User: The target is a four-helix bundle protein from Bacteroidota: MWPLYLADTKNFFIIARGSVTETMEHLSAAYDEKYIDENELNAGDAKCELVFKLVNGYINYLEKSKAQSK

The starting binder is a nanobody: DVQLVESGGGLVHPGGSLRLSCAASGRTSSIFAMGWFRQAPGKDREFVAAILWVIGFTYYADSVQGRFTISRDNDKNSVYLQMNSLKPEDTAVYYCAAFTVELGDDGDYAAIYWGRGTQVTVSS

Folding the sequences together gives this model.
């Protein structure tokens, strides 16, 4: 049986992935409105891209673990 | 590979506060997120709170939302759980967890590391 605490952990990462996507949209808007400069935008985007890859990797890991738990 | 040491547990009255600490050592560069879980007598282990290491995104179980705060200290590879307004239902062994991933394959090197736990008792 798949433990509920791993299901909660997966849900945490899914919500985090959505928040990363929203952050990237907000960074683009802030740059367009001149609240941040290009260096700040690029640094923020690079950070968000790394987090997105790590979160997806972990979600995939948990999904594989769930599929194998039958 | 990763060792986790919890501290800060103890006995406290209802309505009181405790602050848990968890220090990570070893191959800490692969830590992606850290969190807290708890296990009460006769119950399954349950998620309490987690924080993403890089961006500081936090998430809480509904039962602790508004009472507990997770935080991190990147310089010390440490996470903390500030527990306020404690209730007898919060009595449990609290476990620190570290979530690691090494990029390369699609999550092939992902792991979860656990501390040995710290007891929190809220006496009614």
């Amino acid at each position: 049986m798949w433990p509920l605490y791993l299901a909660d952990t997966k849900n945490f990462f899914i919500i985090a992935r959505g928040s990363v996507t929203e952050t990237m949209e907000h960074l683009s808007a802030a740059y367009d409105e001149k609240y941040i400069d290009e260096n700040e935008l690029n640094a923020g985007d690079a950070k968000c891209e790394l987090v997105f890859k790590l979160v997806n990797g972990y979600i995939n890991y948990l999904e594989k673990s769930k599929a194998q738990s039958k | 590979d990763v060792q986790l040491v919890e501290s800060g547990g103890g006995l406290v009255h209802p309505g009181g506060s405790l602050r848990l600490s968890c220090a990570a050592s070893g191959r800490t560069s692969s830590i992606f997120a850290m969190g807290w879980f708890r296990q009460a007598p006769g119950k399954d282990r349950e998620f309490v709170a987690a924080i993403l290491w890089v961006i500081g995104f936090t998430y809480y179980a509904d039962s602790v939302q508004g009472r507990f705060t997770i935080s991190r200290d990147n310089d010390k590879n440490s996470v903390y759980l500030q527990m306020n307004s404690l209730k007898p239902e919060d009595t449990a062994v609290y476990y620190c967890a570290a979530f690691t991933v090494e990029l390369g394959d699609d999550g092939d090197y992902a792991a979860i590391y656990w501390g040995r736990g710290t007891q929190v008792t809220v006496s009614s």

Where do they meet?

Reply: On a helical surface that includes target Tyr5, Phe12, Phe13, Val51, Leu54, Val55, Tyr58 and Tyr61. All three binder CDR loops and some framework residues make contact. Numbering is sequential along each chain, with no antibody scheme. Every structure and binding effect here is computed, not measured. Each mutant is made from, and compared with, the best binder so far, called the incumbent.

User: Binder Ala110, in CDR3, rests against target Tyr58 and Tyr61. Assess whether alanine 110 to valine damages binding.

Reply: It does; predicted binding suffers badly. No reliable pose emerges, perhaps because a branched side chain crowds the two rings.

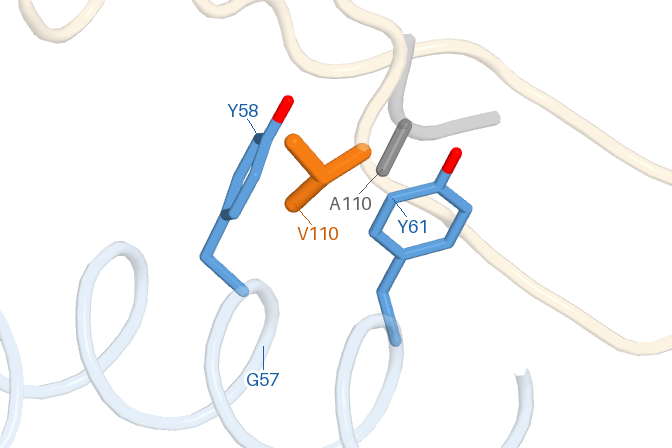
Alanine 110 to valine, overlaid on the earlier pose near target Tyr58 and Tyr61, with the old side chain gray, the new orange and target residues blue. Dashes in these pictures mark polar contacts in a single prediction; only those that persist from model to model count as bonds in the text.

User: Binder Ile112, in CDR3, only grazes target Leu6 and Tyr58. Would you expect isoleucine 112 to aspartate to help engagement?

Reply: Yes, it should help, and this mutant becomes the incumbent. Asp112 hydrogen-bonds to target Tyr61, so a carboxylate probably suits this spot better than an underused hydrophobic group. The gain comes despite two lost hydrogen bonds: binder Tyr59 to target Asn11, and the binder Ala111 backbone to target Tyr58.

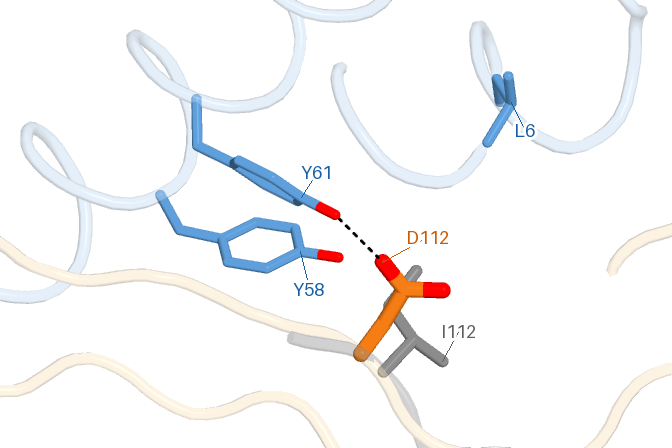
Isoleucine 112 to aspartate, with target Leu6, Tyr58 and Tyr61.

User: Binder Tyr59, in CDR2, lies against target Phe12 and Ile15. Characterise the effect of tyrosine 59 to lysine.

Reply: Favourable: predicted binding improves, and the substitution is kept. Lys59 holds both contacts, presumably through its hydrocarbon stem. Binder Ile55 gains target Ser19 while binder Val54 loses target Lys47, a trade that doesn't clearly explain the improvement.

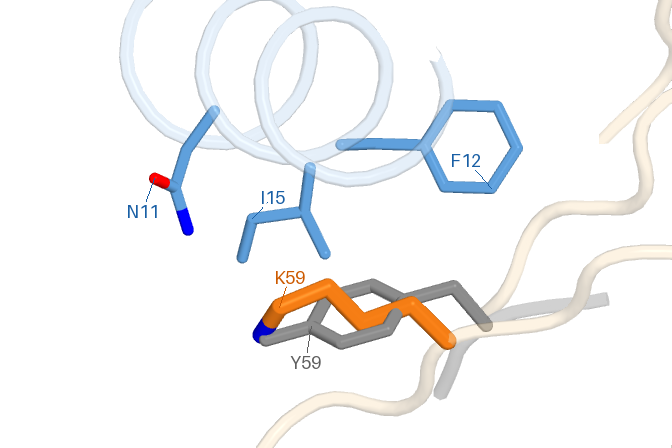
Tyrosine 59 to lysine, with target Asn11, Phe12 and Ile15.

User: Binder Phe57, in CDR2, covers target Phe12, Ile15, Ala16 and Ser19. Assess whether phenylalanine 57 to valine damages binding.

Reply: It does; modelled binding weakens. Of those residues, Val57 reaches only Ser19. Neighbouring contacts rearrange, but apparently cannot replace the ring's broad coverage.

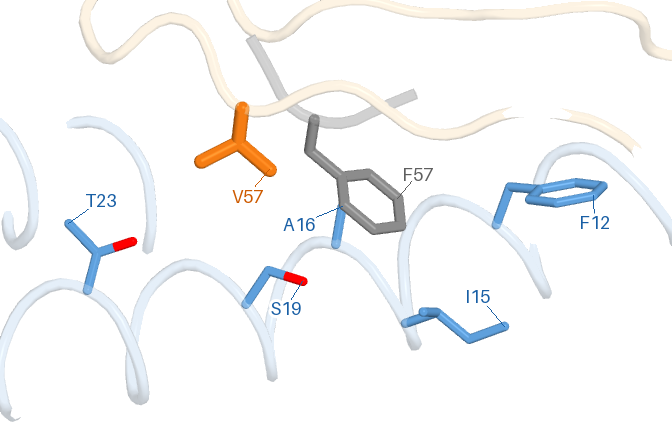
Phenylalanine 57 to valine, with target Phe12, Ile15, Ala16 and Ser19.

User: Binder Ala111, in CDR3, just brushes target Tyr58. Would you expect alanine 111 to asparagine to help?

Reply: No, it should hinder engagement severely. Asn111 only skims target Tyr58 and Tyr61, while over in CDR2, binder Leu52 and Ile55 change partners. The larger polar group may disturb how the binder sits.

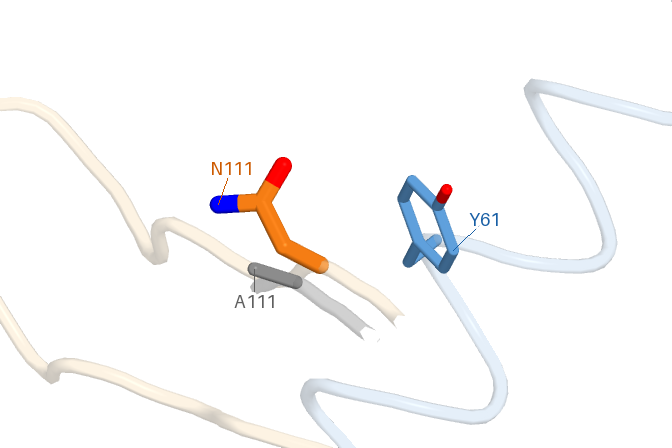
Alanine 111 to asparagine, with target Tyr61.

User: Binder Phe32, in CDR1, nestles among target Phe13, Leu54, Val55 and Tyr58. Characterise the effect of phenylalanine 32 to tryptophan.

Reply: Very unfavourable: predicted binding drops sharply, with no dependable pose. This hydrophobic pocket may fit phenylalanine too closely to accept a double ring.

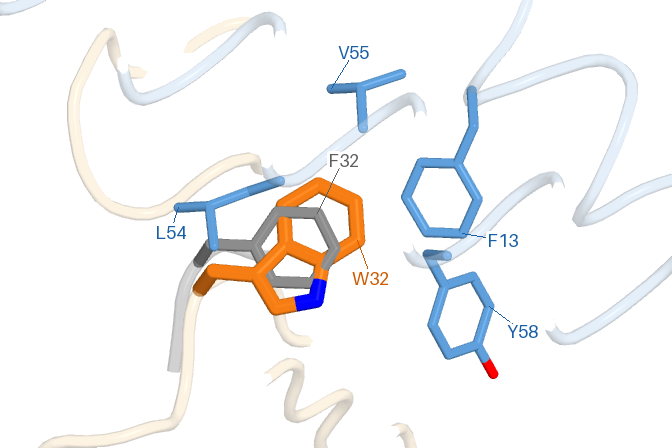
Phenylalanine 32 to tryptophan, with target Phe13, Leu54, Val55 and Tyr58.

User: Binder Phe99, in CDR3, presses on target Thr9, Phe13 and Tyr58. Assess whether phenylalanine 99 to glycine damages binding.

Reply: It does, and the predicted loss is large. The complex has no convincing arrangement, probably because removing the ring hollows out an aromatic cluster.

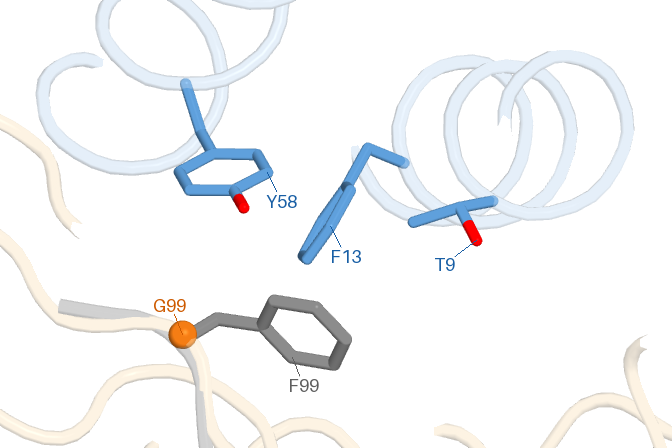
Phenylalanine 99 to glycine, overlaid on the earlier pose near target Thr9, Phe13 and Tyr58.

User: Binder Trp53, in CDR2, has no steady target contact, and binder Leu103, in CDR3, meets target Lys53 and Leu54. Would you expect tryptophan 53 to aspartate plus leucine 103 to isoleucine to help?

Reply: Yes, the pair should help, and both join the incumbent. Asp53 grazes target Val51, Ile103 keeps leucine's partners, and binder Ile55 picks up target Thr23. Shedding an idle hydrophobic ring might contribute, but neither substitution can be credited alone.

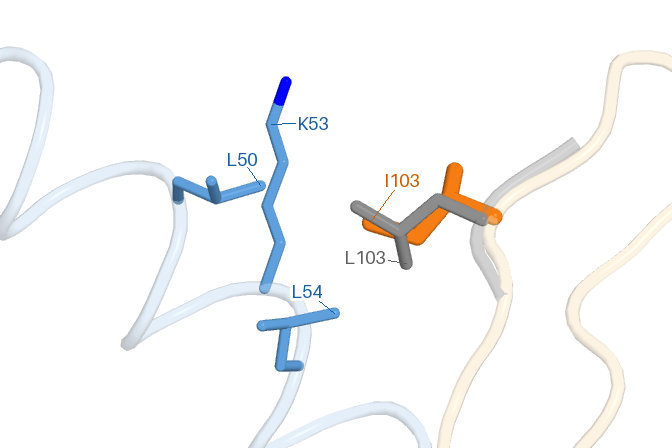
Leucine 103 to isoleucine, with target Leu50, Lys53 and Leu54.

User: Binder Val101, in CDR3, contacts target Leu54 and Tyr58. Characterise the effect of valine 101 to glycine.

Reply: Favourable: computed binding improves, making this the incumbent. Gly101 scarcely reaches target Leu54, so contacts don't explain the gain. Glycine may let the loop settle with less strain.

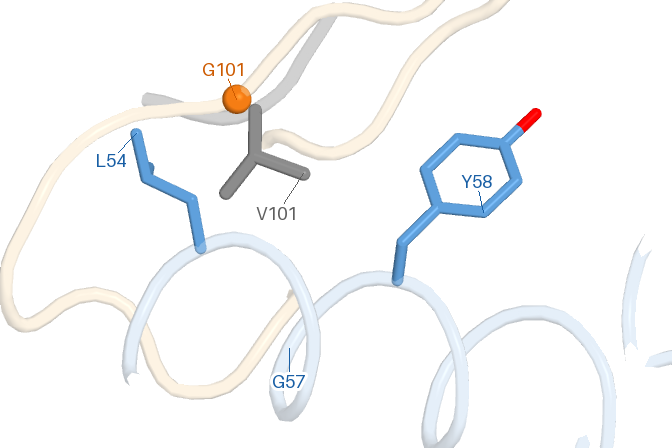
Valine 101 to glycine, with target Leu54, Gly57 and Tyr58.

User: Binder Glu102, in CDR3, lightly touches target Leu54. Assess whether glutamate 102 to lysine damages binding.

Reply: It does; predicted binding suffers heavily, and the pose becomes uncertain. So light a contact doesn't account for that, though reversing the charge could repel the target's lysines or unsettle the loop.

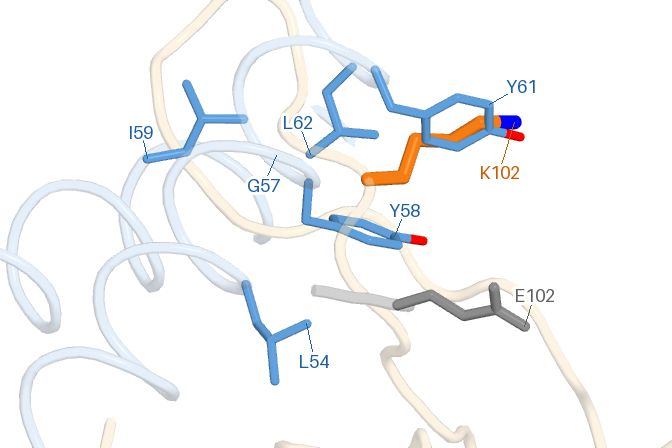
Glutamate 102 to lysine, overlaid on the earlier pose near target Leu54, Tyr58 and Tyr61.

User: Binder Ala33, in CDR1, abuts target Phe13, and binder Leu52, in CDR2, now leans on target Val51 and Val55. Would you expect alanine 33 to methionine plus leucine 52 to proline to help?

Reply: No, they should hinder engagement greatly. No credible pose remains. Methionine could crowd target Phe13 and proline could distort CDR2, but their effects can't be separated.

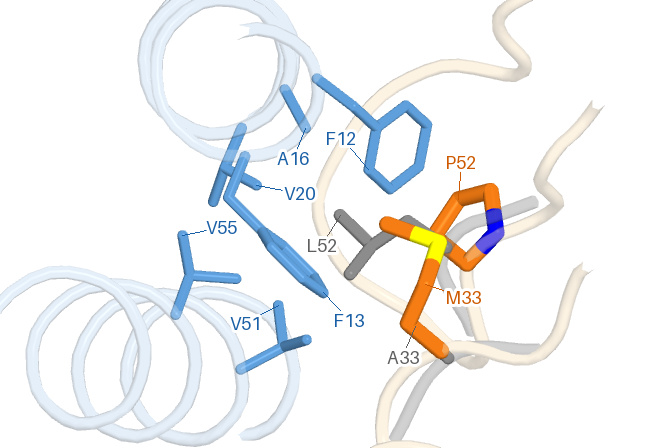
Alanine 33 to methionine and leucine 52 to proline, overlaid on the earlier pose near target Phe13, Val51 and Val55.

User: Binder Ala50, in CDR2, sits against target Phe12. Characterise the effect of alanine 50 to glycine.

Reply: Strongly unfavourable: modelled binding falls steeply. The binder shifts, Gly50 merely brushes target Trp2, and binder Val54 loses target Lys47. Alanine's methyl probably helps seat the target's ring or steadies the binder backbone.

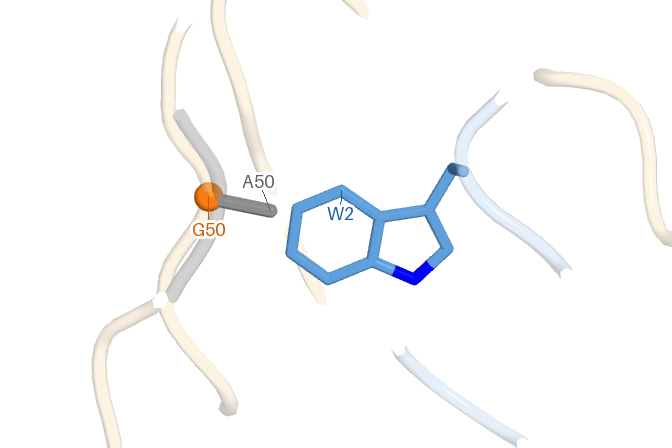
Alanine 50 to glycine, with the old binder overlaid on the new pose near target Trp2.

User: Binder Phe32 still meets target Phe13, Leu54, Val55 and Tyr58, and binder Ala110 still meets target Tyr58 and Tyr61. Assess whether phenylalanine 32 to tyrosine plus alanine 110 to glycine damages binding.

Reply: It does; predicted binding is far poorer, without a trustworthy pose. A buried hydroxyl, a missing methyl or both could be responsible.

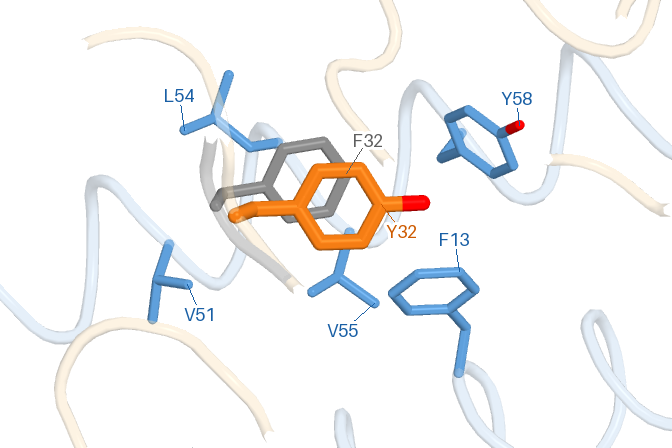
Phenylalanine 32 to tyrosine, overlaid on the earlier pose near target Phe13, Leu54, Val55 and Tyr58.

User: In that same pocket, would you expect phenylalanine 32 to methionine to help?

Reply: No, it should hinder engagement drastically, and no pose is well supported. Alongside the tryptophan result, this suggests that the pocket needs phenylalanine's size and flat shape as well as its hydrophobicity.

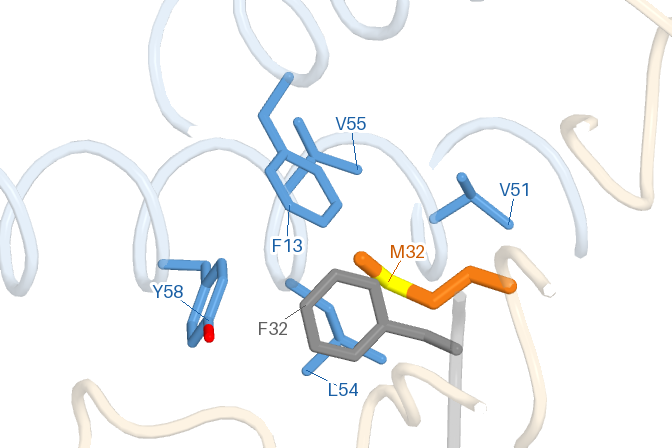
Phenylalanine 32 to methionine, with target Phe13, Leu54, Val55 and Tyr58.

User: Binder Leu52 remains against target Val51 and Val55. Characterise the effect of leucine 52 to asparagine.

Reply: Very unfavourable: computed binding is much weaker, and the binder can't be placed reliably. Asparagine is close in size, but its amide likely finds no hydrogen-bond partner among the valines.

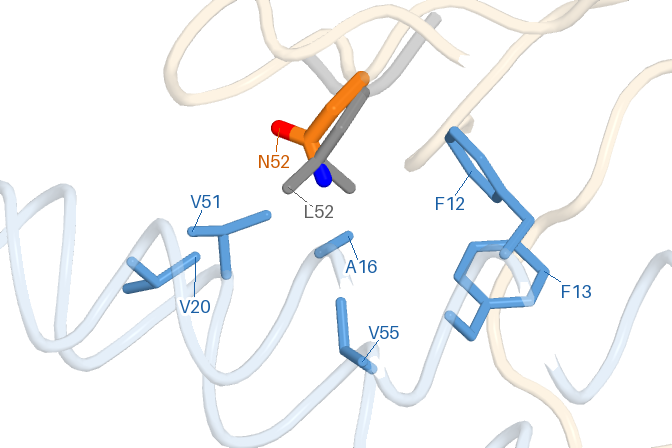
Leucine 52 to asparagine, overlaid on the earlier pose near target Val51 and Val55.

User: Binder Thr58, in CDR2, hardly touches target Phe12. Assess whether threonine 58 to isoleucine damages binding.

Reply: It doesn't; predicted binding is about the same, so the incumbent stays. Ile58 makes the same faint contact, suggesting this side chain contributes little.

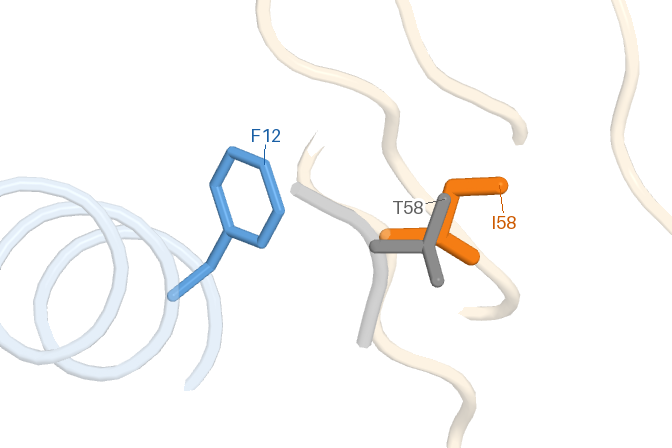
Threonine 58 to isoleucine, with target Phe12.

User: At binder Leu52, beside target Val51 and Val55, would you expect leucine 52 to isoleucine to help?

Reply: No, it should hinder engagement, though less than asparagine. Ile52 contacts target Phe12 and Phe13 instead, and binder Ile55 trades target Ser19 and Thr23 for Val51. Branching nearer the backbone seems to alter the loop's fit, so shape probably matters alongside hydrophobicity.

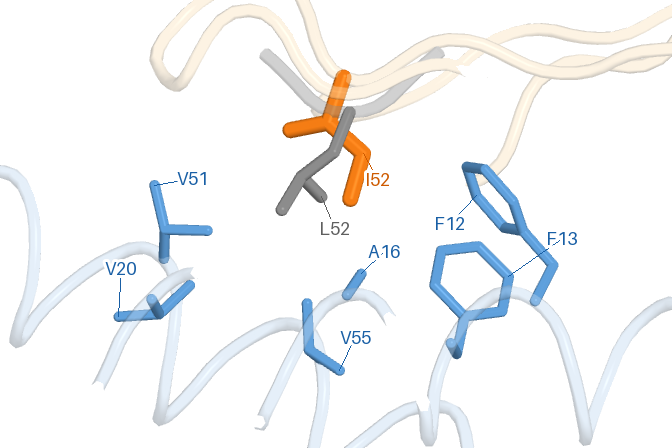
Leucine 52 to isoleucine, with target Phe12, Phe13, Val51 and Val55.

User: Binder Leu52 rests on those valines, and binder Asp53 skims target Val51. Characterise the effect of leucine 52 to glutamine plus aspartate 53 to glutamate.

Reply: Strongly unfavourable: expected binding plunges, leaving no clear pose. A polar group at binder position 52 is a plausible cause, given the asparagine result, but glutamate may contribute.

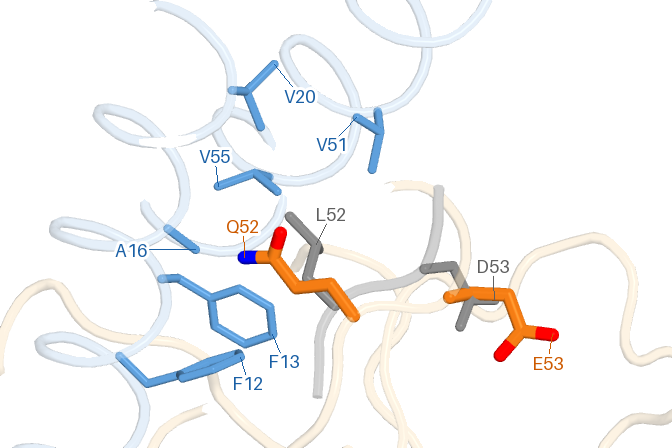
Leucine 52 to glutamine and aspartate 53 to glutamate, overlaid on the earlier pose near target Val51 and Val55.

User: Binder Lys59 contacts target Phe12 and Ile15, and binder Ile103 contacts target Leu54. Assess whether lysine 59 to tyrosine plus isoleucine 103 to leucine damages binding.

Reply: It does; predicted binding suffers greatly, and no firm pose appears. Both residues were accommodated in the starting design, so their effects seem to depend on the intervening substitutions. Which matters more is unresolved.

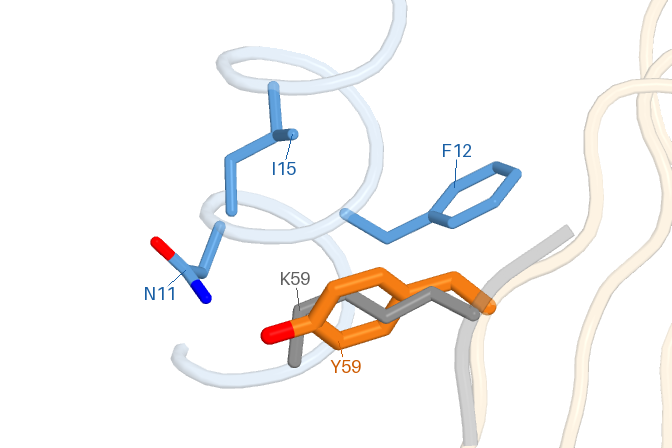
Lysine 59 to tyrosine, overlaid on the earlier pose near target Asn11, Phe12 and Ile15.

User: Which design is best overall?

Reply: The incumbent carrying Asp53, Lys59, Gly101, Ile103 and Asp112. It has a confidently modelled interface and is predicted to bind far better than the start: DVQLVESGGGLVHPGGSLRLSCAASGRTSSIFAMGWFRQAPGKDREFVAAILDVIGFTKYADSVQGRFTISRDNDKNSVYLQMNSLKPEDTAVYYCAAFTGEIGDDGDYAADYWGRGTQVTVSS

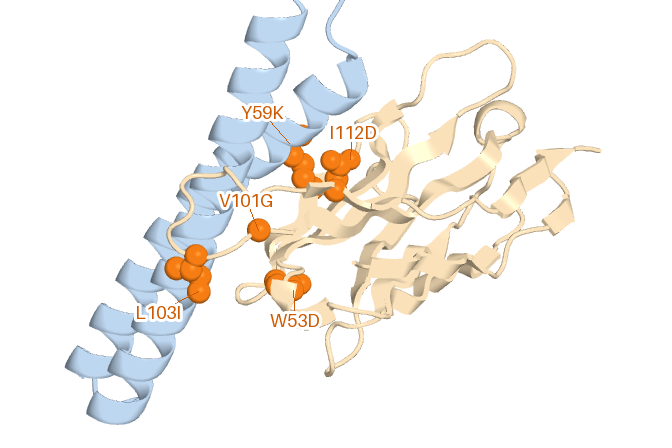
The whole final complex, with the target pale blue, the binder pale orange and side chains that differ from the start as orange spheres.

User: What does this target want from a binder?

Reply: The predictions favour a closely fitted hydrophobic core. That means binder Phe32 and Phe99 against target Phe13 and Tyr58, binder Phe57 across target Phe12, Ile15 and Ala16, and binder Leu52 against target Val51 and Val55. Small alanines suit binder positions 50, 110 and 111. Framework residues Phe37, Arg45 and Trp114 surround target Tyr5, though their importance is untested.

Around that core, the predictions favour binder Lys59, Gly101, the combination of Asp53 and Ile103, and Asp112, whose hydrogen bond goes to target Tyr58 in the final model. They argue against replacing the three core phenylalanines, putting polar or differently branched side chains at binder position 52, enlarging Ala110 or Ala111, removing Ala50's methyl, or reversing Glu102's charge.